Designing a minibinder against cytochrome c

The target was cytochrome c from Actinomycetota, possibly a single domain of it: MPANLSPDAKAGRELAIATGCASCHGSNGQGRVGPKFIGLADSQVLLSDGTTVTADDTYLYESIKNPDAKRRRGATSMMPSFNLSDAEIASIISYIRALKG

The starting binder was: NRQLIRFLEWLVRAEARRHGESVERMLRAGREFVRLLKENGLPLTHRAIGAFIEYAFYGPMTEEDIAEDYLISLEEARRVLRAIERAIAAQ

Computed backbone of the complex, before any changes:
């Protein structure tokens, strides 16, 4: 388990595990068939259409809410959509942000 | 459970290809895992799927590893681990 998670980040990790994020992204965000969460927040992301965006909160929220909208280059097409509240998505983002490279 | 079974099978195919394992053998292991969970009164969940995939493709795990990584009780982790081991050994 990653050290020094805030309560919100811990809740986000629990939710990521319960909803299946960990099956593709690793139980600690280390990456498997899906890309790693480690170092993702505020990094530069190359999208499949050749454009580059910053993985800010808007990008992270949209990726979780609507995973097909802005596909990362090389991403799988199998990231499922989730029926998560805005508060739940915020918790997952807190978790992702806690995972520094 | 049908969507979860399809998700498990998709993951197994993807991971088996990545790791150079027999897709057919690993699919049989995944299906046996699902059968053993049901036989033992354990639900098919994303936690169980994650544990199976991690054990099968990313190294052996103890029951403590499963409990910590997938946030289940040690007792449940022990039962899940036993099902994983039996499913893989049968192939």
């Amino acid at each position: 388990m990653p050290a020094n998670l805030s309560p919100d980040a811990k809740a986000g990790r629990e939710l990521a595990i319960a909803t299946g994020c960990a099956s593709c992204h690793g139980s600690n965000g280390q990456g498997r068939v899906g890309p790693k969460f480690i170092g993702l927040a505020d990094s530069q992301v190359l999208l499949s259409d050749g454009t580059t965006v910053t993985a800010d909160d808007t990008y992270l929220y949209e990726s979780i809410k609507n995973p097909d909208a802005k596909r990362r280059r090389g991403a799988t097409s199998m990231m499922p959509s989730f029926n998560l509240s805005d508060a739940e998505i915020a918790s997952i983002i807190s978790y992702i942000r806690a995972l520094k490279g | 459970n049908r969507q979860l079974i399809r998700f498990l099978e998709w993951l197994v195919r993807a991971e088996a290809r990545r790791h150079g394992e027999s897709v057919e053998r690993m699919l049989r292991a995944g299906r046996e895992f699902v059968r053993l969970l049901k036989e033992n009164g354990l639900p098919l969940t994303h936690r169980a799927i994650g544990a199976f995939i991690e054990y099968a493709f990313y190294g052996p795990m103890t029951e403590e590893d499963i409990a910590e990584d997938y946030l289940i009780s040690l007792e449940e982790a022990r039962r899940v681990l036993r099902a994983i081991e039996r499913a893989i050994a049968a192939q």

Everything I say about structures and binding comes from computed predictions, not measurements.

1. Variant His46Asn behaved in the predictions as a severely compromised binder next to the starting design, our reference. On the binder's third helix, His46 had rested against target Thr19 and Gly20 and hydrogen-bonded to the Thr19 backbone. With asparagine, no reliable complex emerged. Perhaps the shorter side chain could neither reach that backbone nor replace the ring's packing.

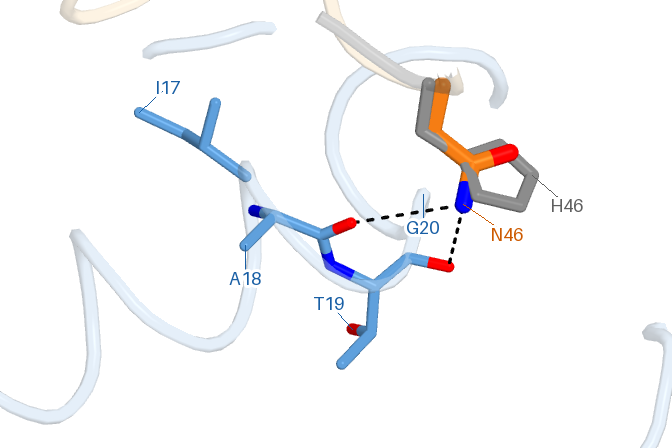
His46Asn beside target Ile17, Ala18, Thr19 and Gly20, with the old side chain gray, the new one orange and target residues blue. In every panel, a dashed line is a polar contact in that particular model; a bond that most other predictions lack is treated as absent in the text.

2. The short version for Trp10Tyr: likely no change in predicted binding. The tryptophan, on the binder's first helix, had covered target Val33, Thr76 and Met78. Tyrosine lay against target Ser77 and Met78 and hydrogen-bonded to the Met78 backbone, which may have offset its smaller ring. The swap was not kept.

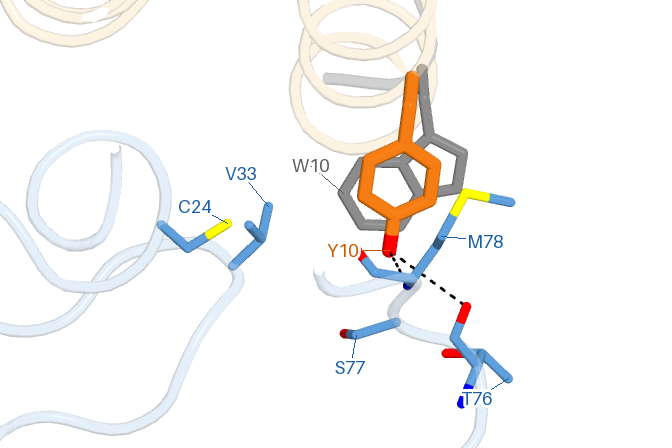
Trp10Tyr with target Val33, Thr76, Ser77 and Met78.

3. Here's my read on Phe7Ser/Ala14Met/Glu54Gln: probably a large loss in predicted affinity. On the binder's first helix, Phe7 had leaned on target Ser23 and Cys24, while Ala14 grazed target Val33. On its third helix, Glu54 had formed a salt bridge with target Arg32 and a hydrogen bond to target Ser27. The variant could not be placed with confidence, and the lost ring, added bulk or missing charge could each have been responsible.

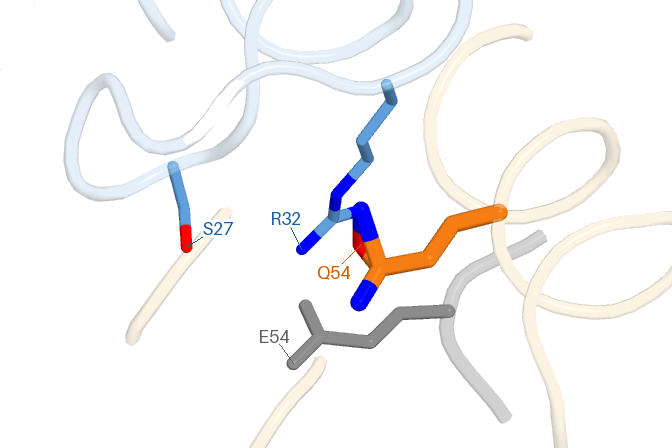
Glu54Gln with target Ser27 and Arg32.

4. Variant Trp10Met/Ala14Trp/Tyr70Leu was modelled as a much poorer binder. Tyr70, on the binder's fourth helix, had touched target Ile17 and Ser27 and hydrogen-bonded to target Arg32, a bond leucine's side chain cannot make. This step also removed the ring at binder position 10 and put a large one at 14. No convincing pose remained, and I could not single out one swap.

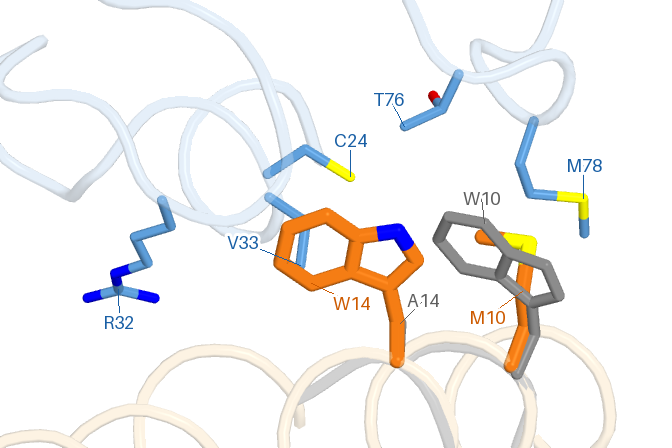
Ala14Trp and Trp10Met, overlaid on the reference pose, near target Val33, Thr76 and Met78.

5. The short version for Glu15Tyr: much worse predicted binding. Glu15, on the binder's first helix, had sat against target Val33. An aromatic ring might seem a good partner for valine, yet the variant found no dependable pose. Possibly the site had room for a slender, flexible chain but not a rigid ring.

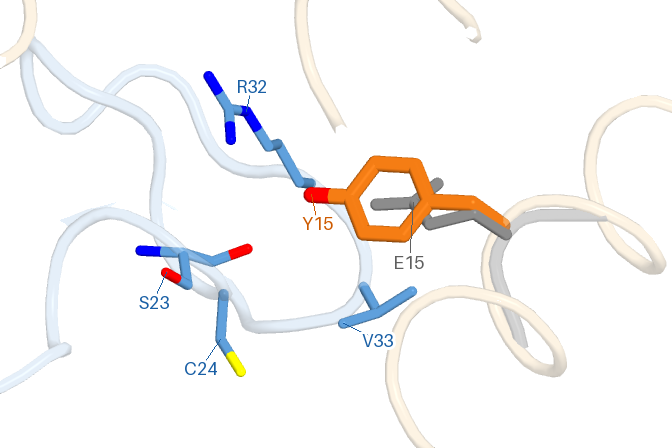
Glu15Tyr, overlaid on the reference pose, near target Ser23, Cys24, Arg32 and Val33.

6. My read on His46Phe: probably a loss in computed affinity. Phenylalanine lay against target Ala18, Thr19 and Gly20 but lacked histidine's hydrogen bond. Elsewhere, binder Trp10 left target Thr76, and binder Glu68 lost its hydrogen bonds to target Met1 and Arg13. Together with the asparagine result, this suggested that position 46 needed both a ring and a polar group.

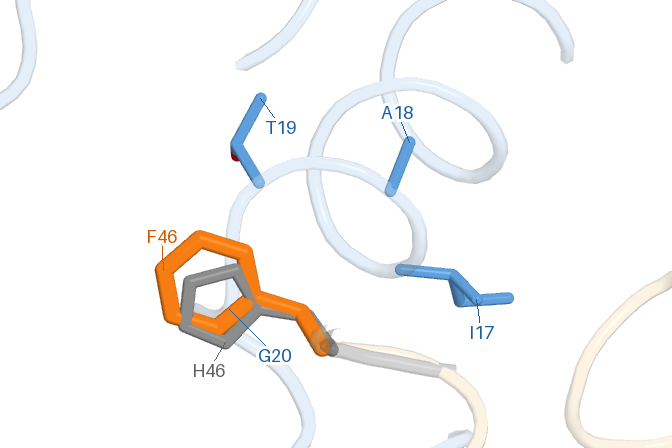
His46Phe with target Ile17, Ala18, Thr19 and Gly20.

7. Variant Ser22Asp/Glu32Arg/Thr62Asp behaved in the predictions as a binder equivalent to the reference. Binder positions 22 and 62 lay in loops and 32 on the second helix, and none held a lasting target contact before or after. Binder Glu68 lost its backbone hydrogen bond to target Arg13, apparently at little cost. These swaps were not carried forward.

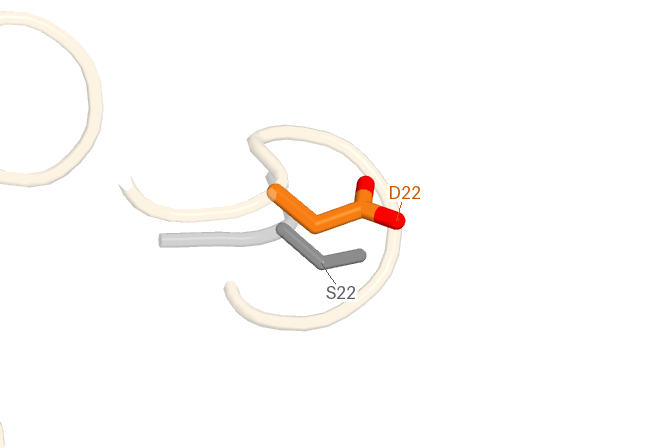
Ser22Asp, with no target residue near enough to draw.

8. The short version for Ala14Tyr: binding was predicted to be far worse. The binder's alanine had only brushed target Val33, and with tyrosine there was no trustworthy complex. Because this swap came alone, I inferred that position 14 had little room for bulk. A light contact need not mean an empty pocket.

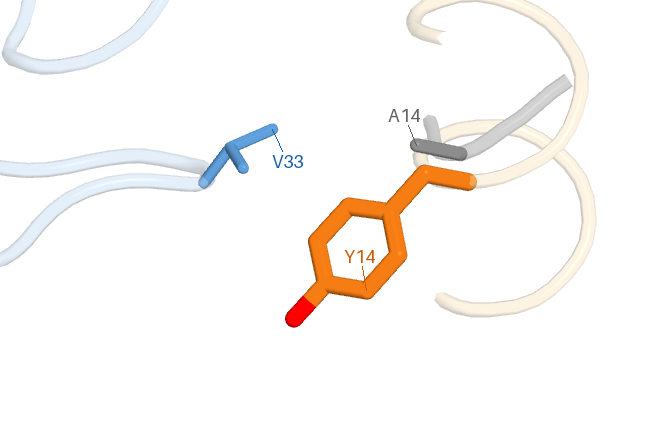
Ala14Tyr beside target Val33.

9. Here's my read on Ile49Phe/Glu54Met/Tyr70Asn: probably a steep drop in modelled affinity. Ile49, on the binder's third helix, had scarcely reached target Ser23. The swaps enlarged it, removed the charge facing target Arg32, and took away the ring lying on target Ile17 and Ser27. Any of these could explain why the binder's placement became uncertain.

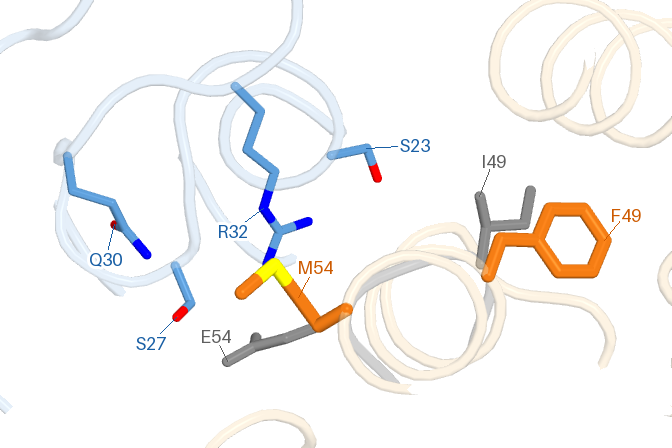
Glu54Met and Ile49Phe, overlaid on the reference pose, near target Ser23, Ser27 and Arg32.

10. Variant Leu11Val behaved as an improved binder in the predictions and became the reference. On the binder's first helix, leucine had touched target Ser23, whereas valine touched Cys24 as well. Binder Phe7 traded target Cys24 for Gly20, binder Trp10 traded target Thr76 for Pro80, and binder Glu15 gained a hydrogen bond to the target's Val33 backbone. Binder Glu68 lost its backbone bond to target Arg13. The shorter side chain may have let the helix settle more snugly.

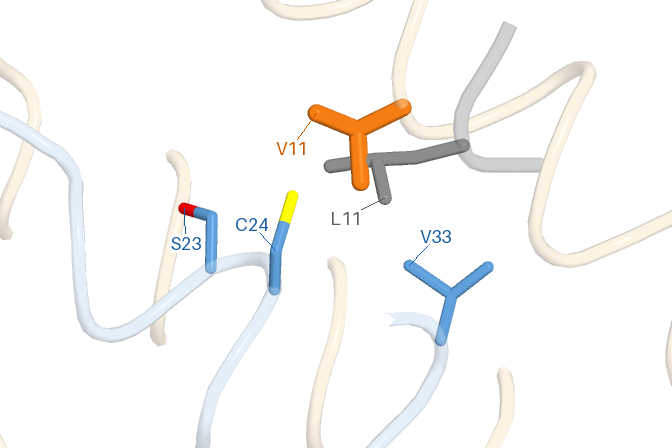
Leu11Val with target Ser23, Cys24 and Val33.

11. The short version for His46Asn, now alongside Val11: again, far worse predicted binding. The binder's histidine had contacted target Ala18, Thr19 and Gly20 while keeping its bond to the Thr19 backbone. Asparagine left no credible pose, so the gain on the first helix apparently could not make up for losing this histidine.

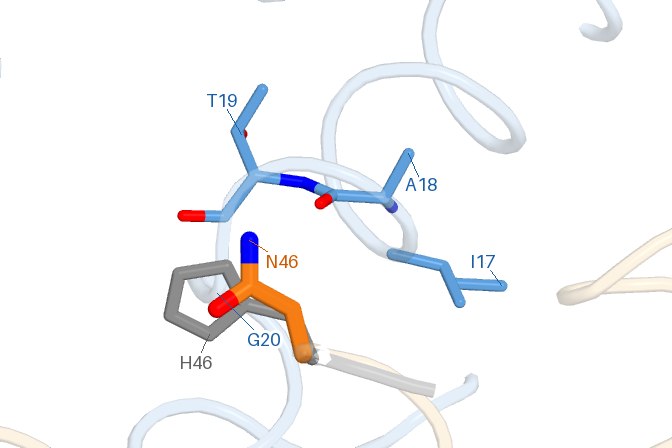
His46Asn, overlaid on the reference pose, near target Ala18, Thr19 and Gly20.

12. My read on Glu54Gln: probably a large loss in predicted affinity. Binder Glu54 had lain against target Arg32 in a salt bridge, and the variant had no well-defined position on the target. Glutamine keeps nearly the same shape but drops the negative charge, so this step pointed to the charge as what mattered.

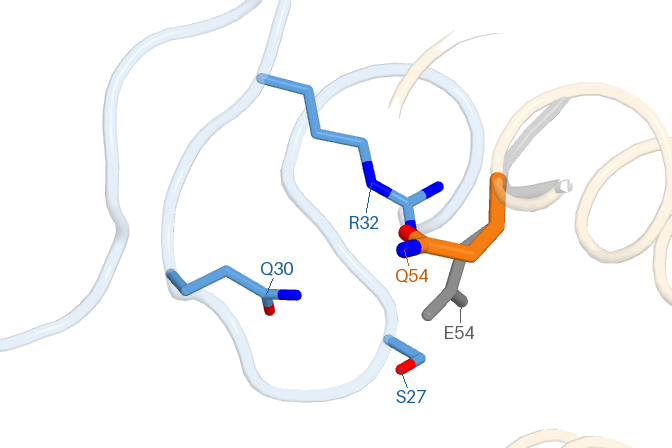
Glu54Gln, overlaid on the reference pose, near target Ser27, Gln30 and Arg32.

13. Variant Val11Ala/Ala14Phe/Arg18Lys was modelled as a badly compromised binder. Binder Val11 had contacted target Ser23 and Cys24, and binder Ala14 had skimmed target Val33 and Ser77. Further along that helix, Arg18 had touched target Val33 and hydrogen-bonded to the target's Arg32 backbone. No reliable pose survived. A ring at position 14 recalled step 8, but trimming the valine or losing arginine's guanidinium group could also have contributed.

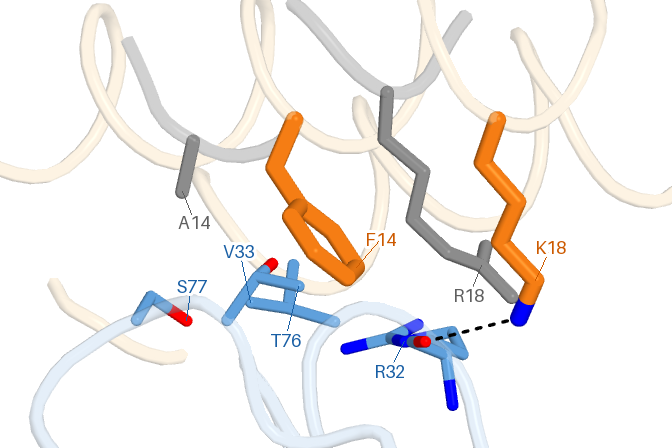
Ala14Phe and Arg18Lys with target Arg32, Val33, Thr76 and Ser77.

14. The short version for Gly50Asn: likely no change in computed binding. On the binder's third helix, glycine had hardly met target Ser23, whereas asparagine reached target Ala22 and hydrogen-bonded to target Ser27 and Arg32. Binder Arg47 and Ile53 picked up target Ala18 and Arg32 respectively, and binder Asp69 formed a salt bridge with target Arg13. However, binder Asp69 and Tyr70 left target Ser27, and binder Leu71 left target Ile17. Gains and losses seemed to cancel, and glycine stayed.

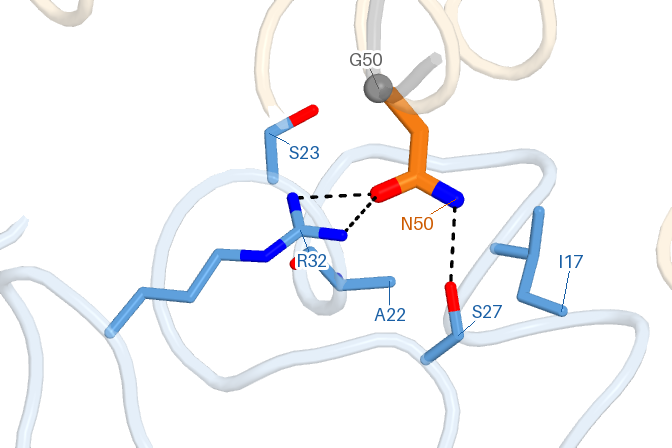
Gly50Asn with target Ala22, Ser23, Ser27 and Arg32.

15. Here's my read on Trp10Tyr/Ile72Leu/Glu85Arg: probably a gain in predicted affinity, and all three swaps entered the reference. Binder Trp10 had rested on target Ser77, Met78 and Pro80, and tyrosine instead hydrogen-bonded to the Met78 backbone. Binder positions 72, in a loop, and 85, on the fifth helix, made no persistent target contact before or after. Since Trp10Tyr alone had been neutral in the starting design, the contacts did not settle where the gain came from.

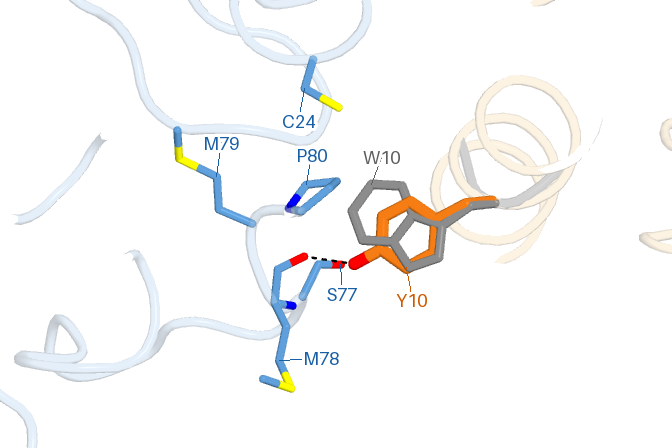
Trp10Tyr with target Ser77, Met78, Met79 and Pro80.

16. Variant Glu15Pro/Arg47His/Asp69Tyr was predicted to be a far weaker binder. Binder Glu15 had held target Val33 through packing and a bond to its backbone, and binder Arg47 had formed a salt bridge with target Glu14. On the binder's fourth helix, the Asp69 backbone had hydrogen-bonded to target Arg13. The variant could not be positioned reliably. Proline tends to disrupt helices and histidine is mostly uncharged, but no swap here was tested alone.

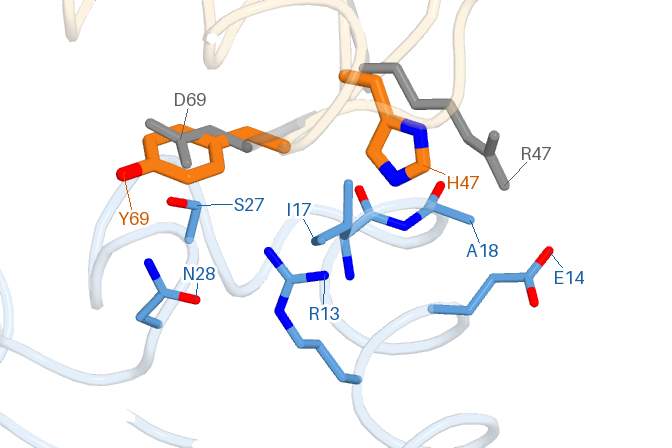
Asp69Tyr and Arg47His, overlaid on the reference pose, near target Arg13, Glu14, Ile17 and Ser27.

The best design overall carried Trp10Tyr/Leu11Val/Ile72Leu/Glu85Arg. It was predicted to bind far better than the start, with a confidently modelled interface.

Its sequence was: NRQLIRFLEYVVRAEARRHGESVERMLRAGREFVRLLKENGLPLTHRAIGAFIEYAFYGPMTEEDIAEDYLLSLEEARRVLRAIRRAIAAQ

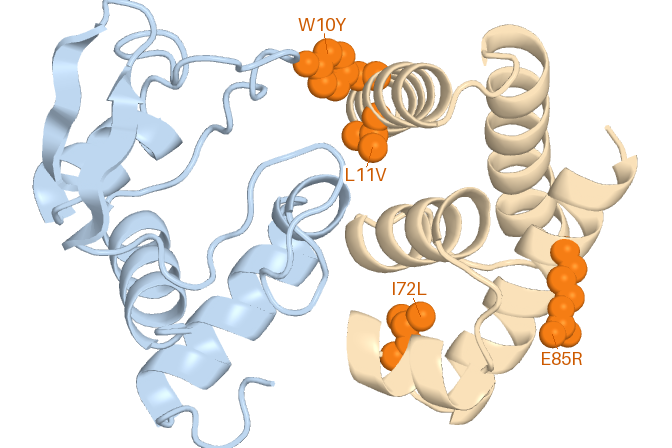
The whole final complex, with the target pale blue, the binder pale orange and side chains that differ from the start as orange spheres.

So what did this target want? The predictions most clearly favored two polar residues on the binder's third helix. One was histidine at 46, offering both a ring and a hydrogen bond to target Thr19. The other was negatively charged glutamate at 54, opposite target Arg32.

On the binder's first helix, they favored compact valine at 11 against target Ser23 and Cys24, with small alanine at 14 and flexible glutamate at 15 beside target Val33. Position 10 accepted either tryptophan or tyrosine near target Met78.

Other binder residues completed the modelled interface, though none was changed on its own. Aromatic Phe7 lay against target Gly20, Ser23, Pro80 and Phe82. Binder Arg18 reached the target's Arg32 backbone, binder Arg47 paired with target Glu14, and the binder's Asp69 backbone bonded to target Arg13. Binder Tyr58 rested on target Arg32, Tyr70 on target Ser27, and Leu71 on target Glu14 and Ile17.

The predictions argued against aromatic bulk at binder position 14 or 15, against neutralizing 54, and against asparagine or phenylalanine at 46. Nor did they reward new hydrogen bonds at position 50 when packing was lost elsewhere.